Tuning a nanobody against a HIT family protein

The target is a HIT family protein with this sequence: MGEECIFCRIVRGEIKAQIVDEDDNFIAFLDSNPVADGHTLIVPKKHCKTILDLPDSLGNELLGFIKKVSLKLVKAGKAEGFNIIMNNFSEAGQVVMHAHMHIIPRKEGDGLKAFV

The starting nanobody is: QVQLQESGGGLVQAGGSLRLSCAASGRTSDIILMGWFRQAPGKEREFVATVAVLEGNTVYADFVKGRFTLSRDNAKNMVYLQMNSLKPEDTAVYYCGASRGFSLRILRGQANYWGQGTQVTVSS

In silico complex, binder last:
């Protein structure tokens, strides 16, 4: 399709987002309708549709970036635990077709339901 | 501030069809997702269908796949829900919702903005 991706526009700085962290191939920013304080999206800068389209060569960088972002939430006191959730394809609830991973801070007594 | 207005509800016999419309107005530039939700008496509001406004991709709740189709009008800020093969258990108030986020909240029946709802009643 010819429609422009919202995440690609955020990567290019065309749409403002609250950036949490960024490296060569990934960007992390806050969700504007969070399920919990500090709910963060991790997104590849290249337009990859799902995790299946992400080059294996980026795997070590991705793992490191996930850990870095998650540690920030823990150190900020926002997370006593966290979920890592990634929906791939519409059948699993992926609505924006640019790969994105949710880091969701959790605290005792937060009342949030399981994500499956 | 975003205003959402539903229309198209009504009374229909089982097996029949209805088409719901939702018009969004106001400051709509920040809306990422729009969708349909429903609430039957005594139940929590539940997700029905959503669309990524920019890309046009859609996601449906399992219970309505194959019977309902969500579409966008090329006219500004309109979404539709075509409901076919309606059953008495589809009876509910149907709400249009809009979200500024990318989160799982909309799939859990939560949005930033809500319409006032339109009643759909399916008689046996």
């Amino acid at each position: 399709m010819g429609e422009e991706c919202i995440f690609c526009r955020i990567v290019r700085g065309e749409i403002k987002a609250q950036i949490v962290d960024e490296d060569d191939n990934f960007i992390a920013f806050l969700d504007s309708n969070p399920v919990a304080d500090g709910h963060t999206l991790i997104v590849p800068k290249k337009h990859c549709k799902t995790i299946l389209d992400l080059p294996d060569s980026l795997g070590n960088e991705l793992l490191g970036f996930i850990k870095k972002v998650s540690l920030k939430l823990v150190k900020a006191g926002k997370a006593e635990g966290f979920n890592i959730i990634m929906n791939n394809f519409s059948e699993a609830g992926q609505v924006v077709m640019h790969a994105h991973m949710h880091i969701i801070p959790r605290k005792e007594g937060d009342g949030l339901k399981a994500f499956v | 501030q975003v205003q959402l207005q539903e229309s198209g509800g009504g009374l229909v016999q089982a097996g029949g069809s209805l088409r719901l419309s939702c018009a969004a107005s106001g400051r709509t530039s920040d809306i990422i997702l729009m969708g349909w939700f429903r609430q039957a008496p005594g139940k929590e509001r539940e997700f029905v269908a959503t669309v990524a406004v920019l890309e046009g991709n859609t996601v449906y709740a399992d219970f309505v796949k194959g019977r309902f189709t969500l579409s966008r009008d090329n006219a500004k800020n309109m979404v539709y829900l075509q409901m076919n093969s309606l059953k008495p258990e589809d009876t509910a108030v149907y709400y249009c919702g809009a979200s500024r986020g990318f989160s799982l909240r909309i799939l859990r029946g939560q949005a930033n903005y809500w319409g006032q709802g339109t009643q759909v009643t399916v008689s046996s």

Numbering runs sequentially along each chain, not by an antibody scheme. The nanobody's CDR1 and CDR2 gather around target V95 and reach the N-terminal stretch from E4 to I6. CDR3 lies across a hydrophobic patch that includes target F7, F29 and L41, and along the target loop from D31 to V35. All structures and binding effects here come from computation rather than measurement.

The first mutant, F to Y at position 102, is predicted to bind about as well as the start, so F stays. This CDR3 ring rests against target I6, F7, F29 and L41, while its backbone hydrogen-bonds to D31. Tyrosine loses I6 and trades that bond for packing on D31, but keeping an aromatic ring on the patch seems sufficient.

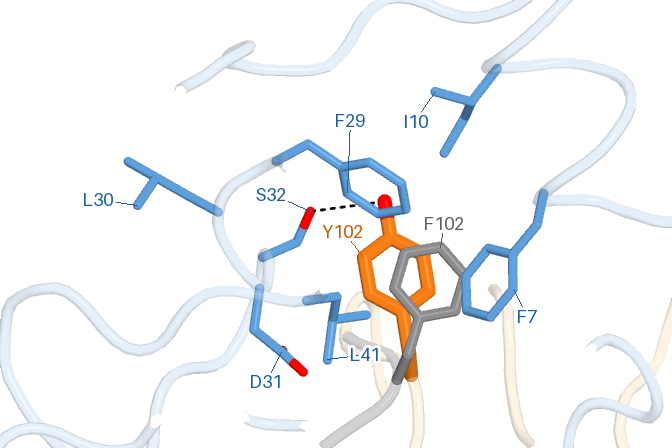
F to Y at position 102, with the old side chain gray, the new one orange, and target residues including F7, F29, D31 and L41 blue. These views use one predicted model apiece and draw its polar contacts as dashes; some don't hold up in repeat predictions, and the text doesn't count them.

Changing L to S at position 54 is expected to hurt. The CDR2 leucine lies against target E4, C5 and I6, a surface that a small polar serine would probably cover poorly. The mutant cannot be placed reliably, so its contacts are unknown.

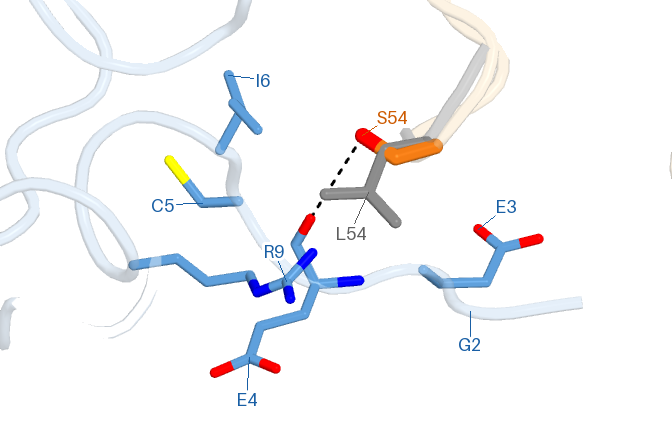
L to S at position 54, near target E4, C5 and I6.

S to G at position 103 gives a better predicted binder, which becomes the running best. The serine only grazes target D31, N33 and H102, and the glycine only grazes V95. Direct contacts explain little here; glycine may let CDR3 settle more comfortably between its packed neighbours, binder F102 and L104.

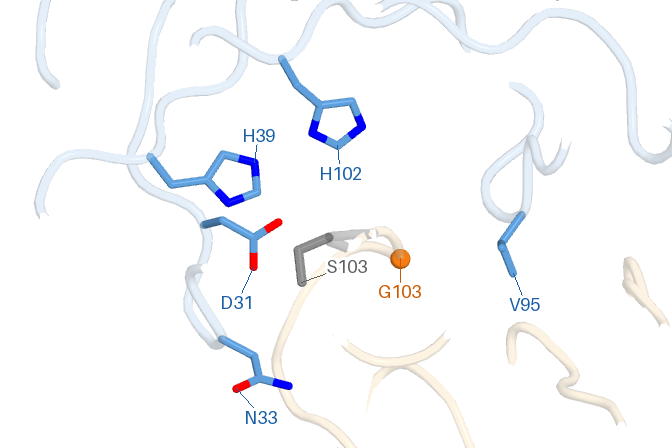
S to G at position 103, with target D31, N33, V95 and H102.

With A to W at position 52, the nanobody is predicted to bind far worse. The CDR2 alanine sits directly against target V95. No dependable arrangement emerges for tryptophan, most likely because an indole cannot fit where a methyl group did.

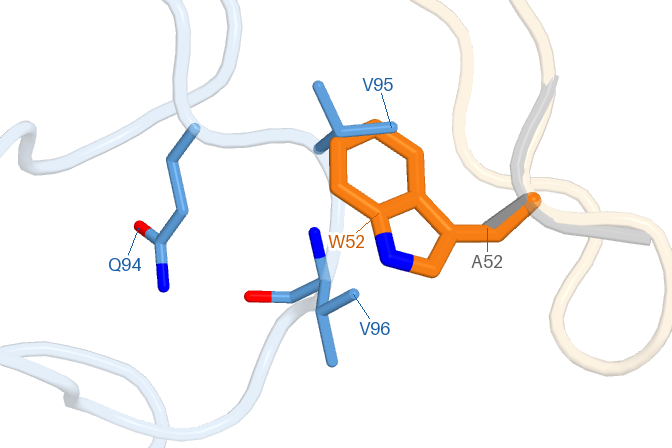
A to W at position 52, laid onto the earlier design's pose beside target Q94, V95 and V96.

The predicted effect of L to K at position 54 is negative. Leucine's packing on target E4, C5 and I6 shrinks to a glancing touch on E4, and binder F102 loses its backbone hydrogen bond to target D31. A positive charge near a glutamate apparently cannot replace the hydrophobic fit.

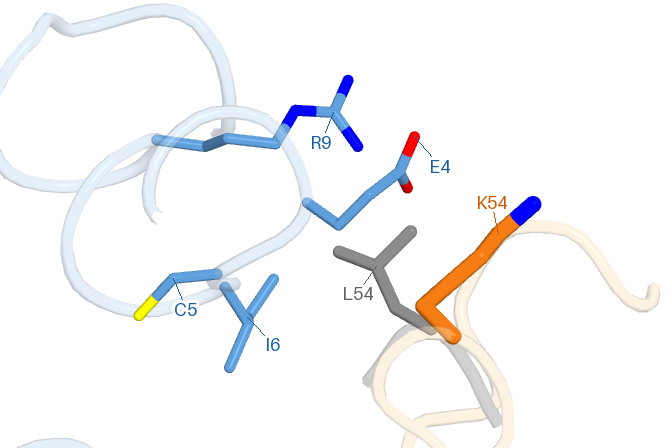
L to K at position 54, near target E4, C5, I6 and R9.

R to H at position 108 leaves predicted binding essentially unchanged and is not carried forward. Either side chain at this CDR3 position leans on target F115, which suggests some tolerance. Binder R105 picks up packing on target P34, without evident benefit.

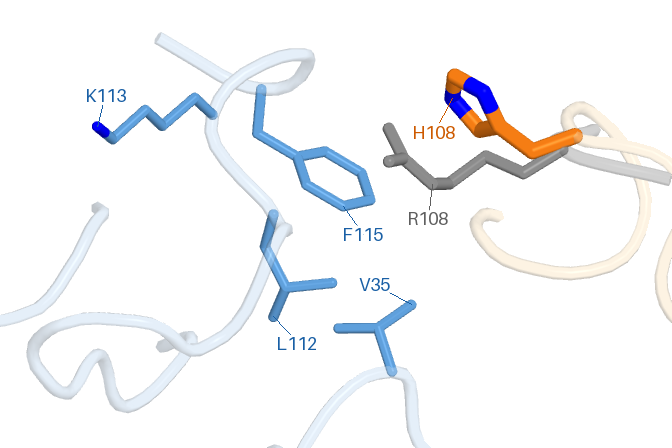
R to H at position 108, with target V35, K113 and F115.

The mutant with A to T at position 111 is a poorer predicted binder. Both residues merely brush target N33, but binder R108 loses its contact with target F115. The branched threonine may act indirectly, by shifting this part of CDR3.

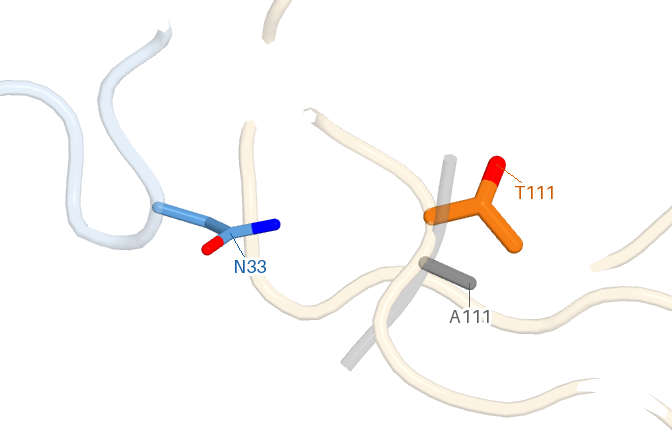
A to T at position 111, beside target N33.

S to L at position 99 is expected to hurt badly. The serine, early in CDR3, hydrogen-bonds to target N33. Leucine yields no trustworthy placement, plausibly because it removes the hydroxyl and pushes nonpolar bulk against an amide.

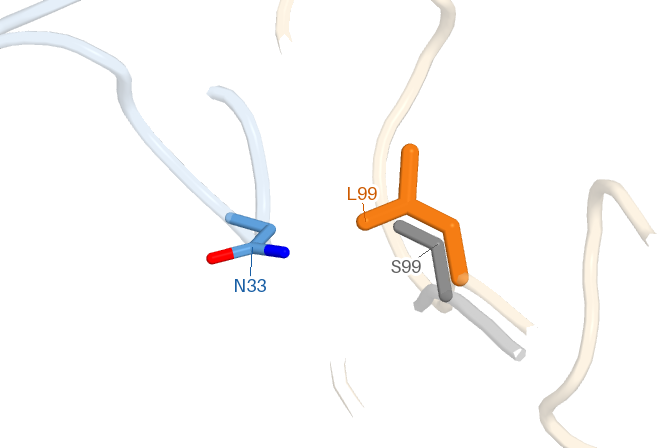
S to L at position 99, beside target N33.

The edit of L to V at position 54 makes a poorer predicted binder. Valine still meets target E4 but gives up C5 and I6. Taken with serine and lysine, this suggests that the position needs leucine's reach as well as its hydrophobicity.

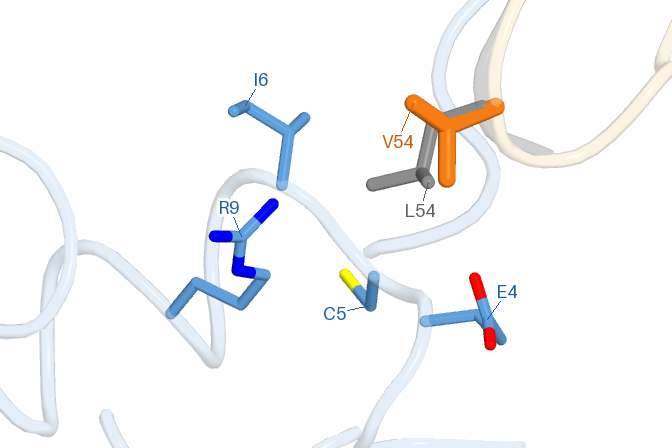
L to V at position 54, near target E4, C5 and I6.

For E to R at position 55, the predicted effect is strongly negative. In the running best, this CDR2 glutamate lies against target C5 and hydrogen-bonds to the backbone of I6. Arginine is longer, oppositely charged and unable to accept such a bond through its side chain. Any of these could matter, since the mutant's position on the target is uncertain.

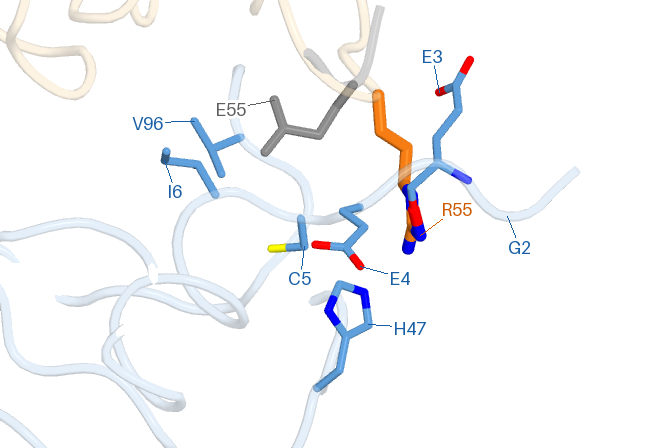
E to R at position 55, with target E4, C5, I6 and V96.

Carrying Q to R at position 110, the nanobody is predicted to bind worse. Old and new side chains both sit at the fringe of CDR3's footprint, scarcely reaching target N33. The contacts do not account for the loss.

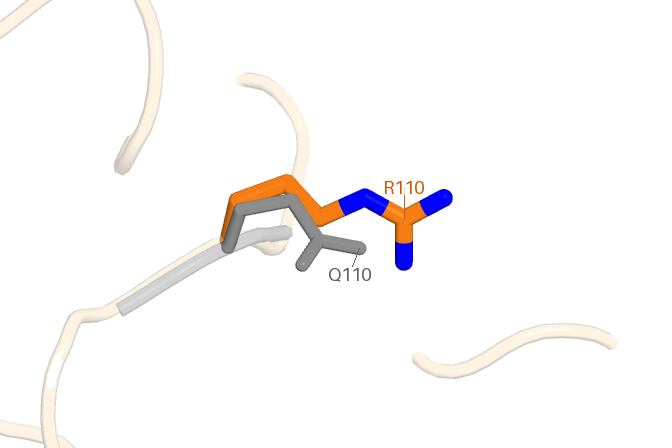
Q to R at position 110, with no target residue close enough to be drawn.

F to I at position 102 is expected to hurt. In the running best, the ring spans target I6, F7, I10, F29, D31 and L41. Isoleucine keeps F7, L41 and the backbone bond to D31, but exchanges the remaining packing for target V96 and H100, while binder R105 gains target P34. Since tyrosine is tolerated, a broad aromatic face seems to suit this patch better than a branched aliphatic chain.

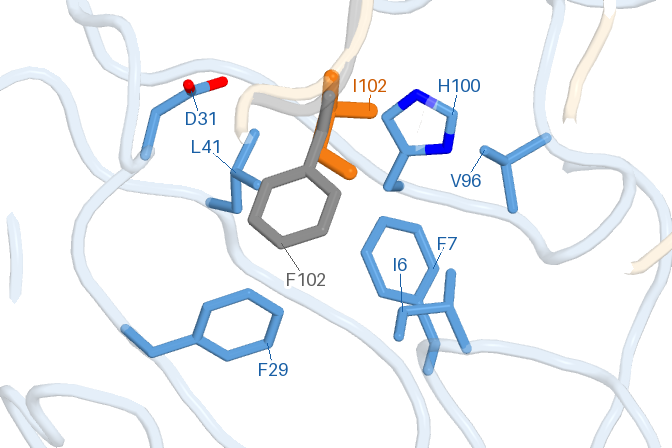
F to I at position 102, among target F7, F29, L41, V96 and H100.

V to S at position 59 produces a far poorer predicted binder. The CDR2 valine nestles against target S90, G93 and V95. With serine the complex has no well-defined arrangement, and the likely cause is the loss of nonpolar cover over that surface.

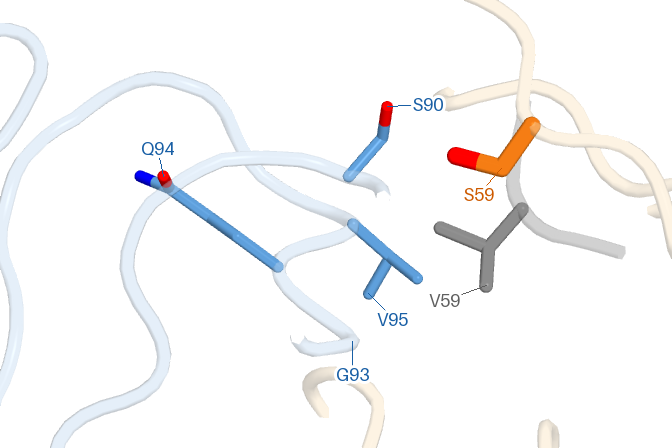
V to S at position 59, with target S90, G93 and V95.

The predicted effect of L to I at position 33 is negative. Both isomers touch target V95 from CDR1, but the surroundings change: binder L107 gains that valine, binder T50 loses it, and binder N112 stops packing against target N33. Moving the branch point may disturb a closely fitted cluster.

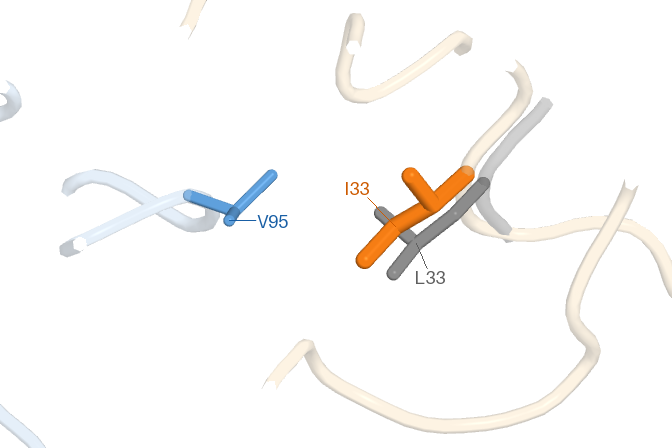
L to I at position 33, beside target V95.

A mutant with E to F at position 55 is predicted to bind much worse. Glutamate's contact with target C5 and its bond to the I6 backbone give way to a complex that cannot be modelled with confidence. Phenylalanine is neutral, so the trouble it shares with arginine may be bulk combined with the missing carboxylate.

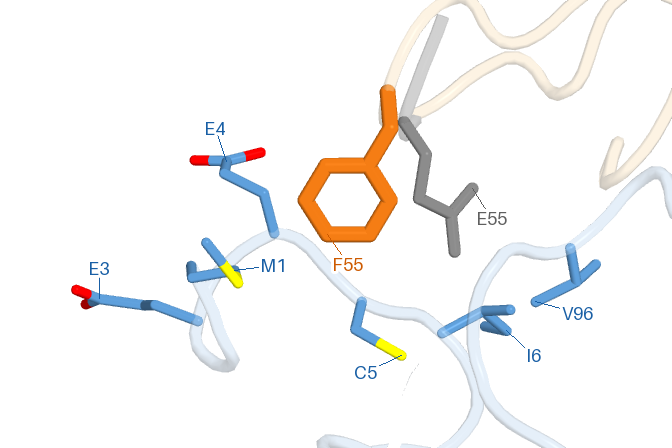
E to F at position 55, laid onto the earlier design's pose near target E4, C5, I6 and V96.

R to G at position 105 is expected to help greatly, and it joins G103 in the running best. The arginine hydrogen-bonds to target N33 and the P34 backbone and packs against N33 and V35, whereas glycine hardly touches this loop. Other CDR3 residues step in. Binder R108 now rests on target V35, and binder Q110 bonds through its own backbone to target N33 and also bonds to the backbone of P34. Removing the long side chain probably gives CDR3 the room or flexibility to fit better as a whole.

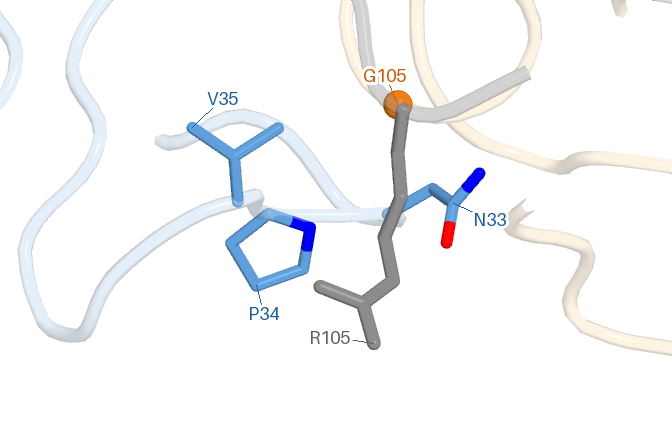
R to G at position 105, with target N33, P34 and V35.

On that background, E to G at position 55 gives a poorer predicted binder. The glutamate here simply packs against target C5, and glycine makes no lasting contact. Binder L54 also loses C5, although binder N57 gains packing on target V95. The glutamate may help hold CDR2 against the target's N-terminal stretch.

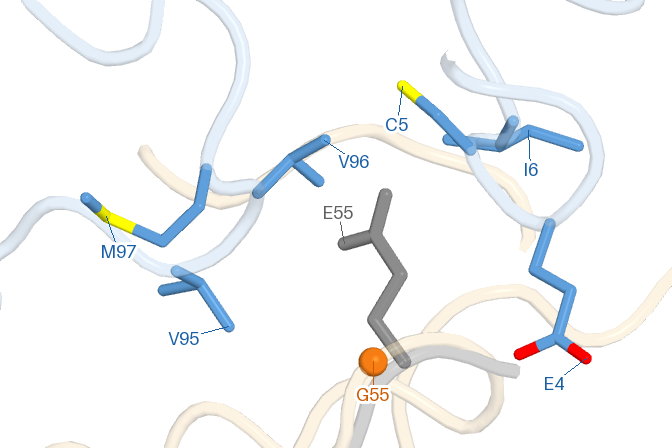
E to G at position 55, with target C5, I6, V95 and M97.

The best design overall carries S to G at position 103 and R to G at position 105. It is predicted to bind far better than the start, with moderate confidence in the modelled interface.

Its sequence is: QVQLQESGGGLVQAGGSLRLSCAASGRTSDIILMGWFRQAPGKEREFVATVAVLEGNTVYADFVKGRFTLSRDNAKNMVYLQMNSLKPEDTAVYYCGASRGFGLGILRGQANYWGQGTQVTVSS

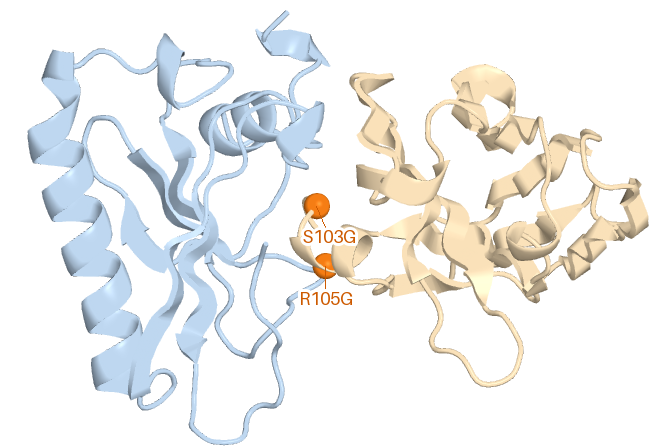
The whole final complex, with the target pale blue, the binder pale orange and the edited positions 103 and 105 as orange spheres.

Against this target, the predictions favor a close nonpolar fit around target V95, supplied by binder L33, T50 and V59, with a small residue at position 52. Binder N57, which is never varied, adds hydrogen bonds to target S90 and the backbone of Q94 and V95. The target's N-terminal stretch is best served by leucine at binder position 54 and glutamate at 55. The patch around target F7, F29 and L41 prefers an aromatic ring at binder position 102, while binder L104, also untested, covers target H102, I104 and F115.

Along target N33 to V35, the predictions favor a small hydrogen-bonding residue at binder position 99 and glycines at 103 and 105, with binder R108, Q110 and N112 making contacts. They argue against bulk at binder positions 52, 55 and 99, serine in place of the hydrophobic residues at 54 and 59, arginine at 110, and beta-branched replacements at 33, 54, 102 and 111. Both predicted gains come from removing a CDR3 side chain, so the fit of the whole loop appears to matter more than the contacts of any one residue at those positions.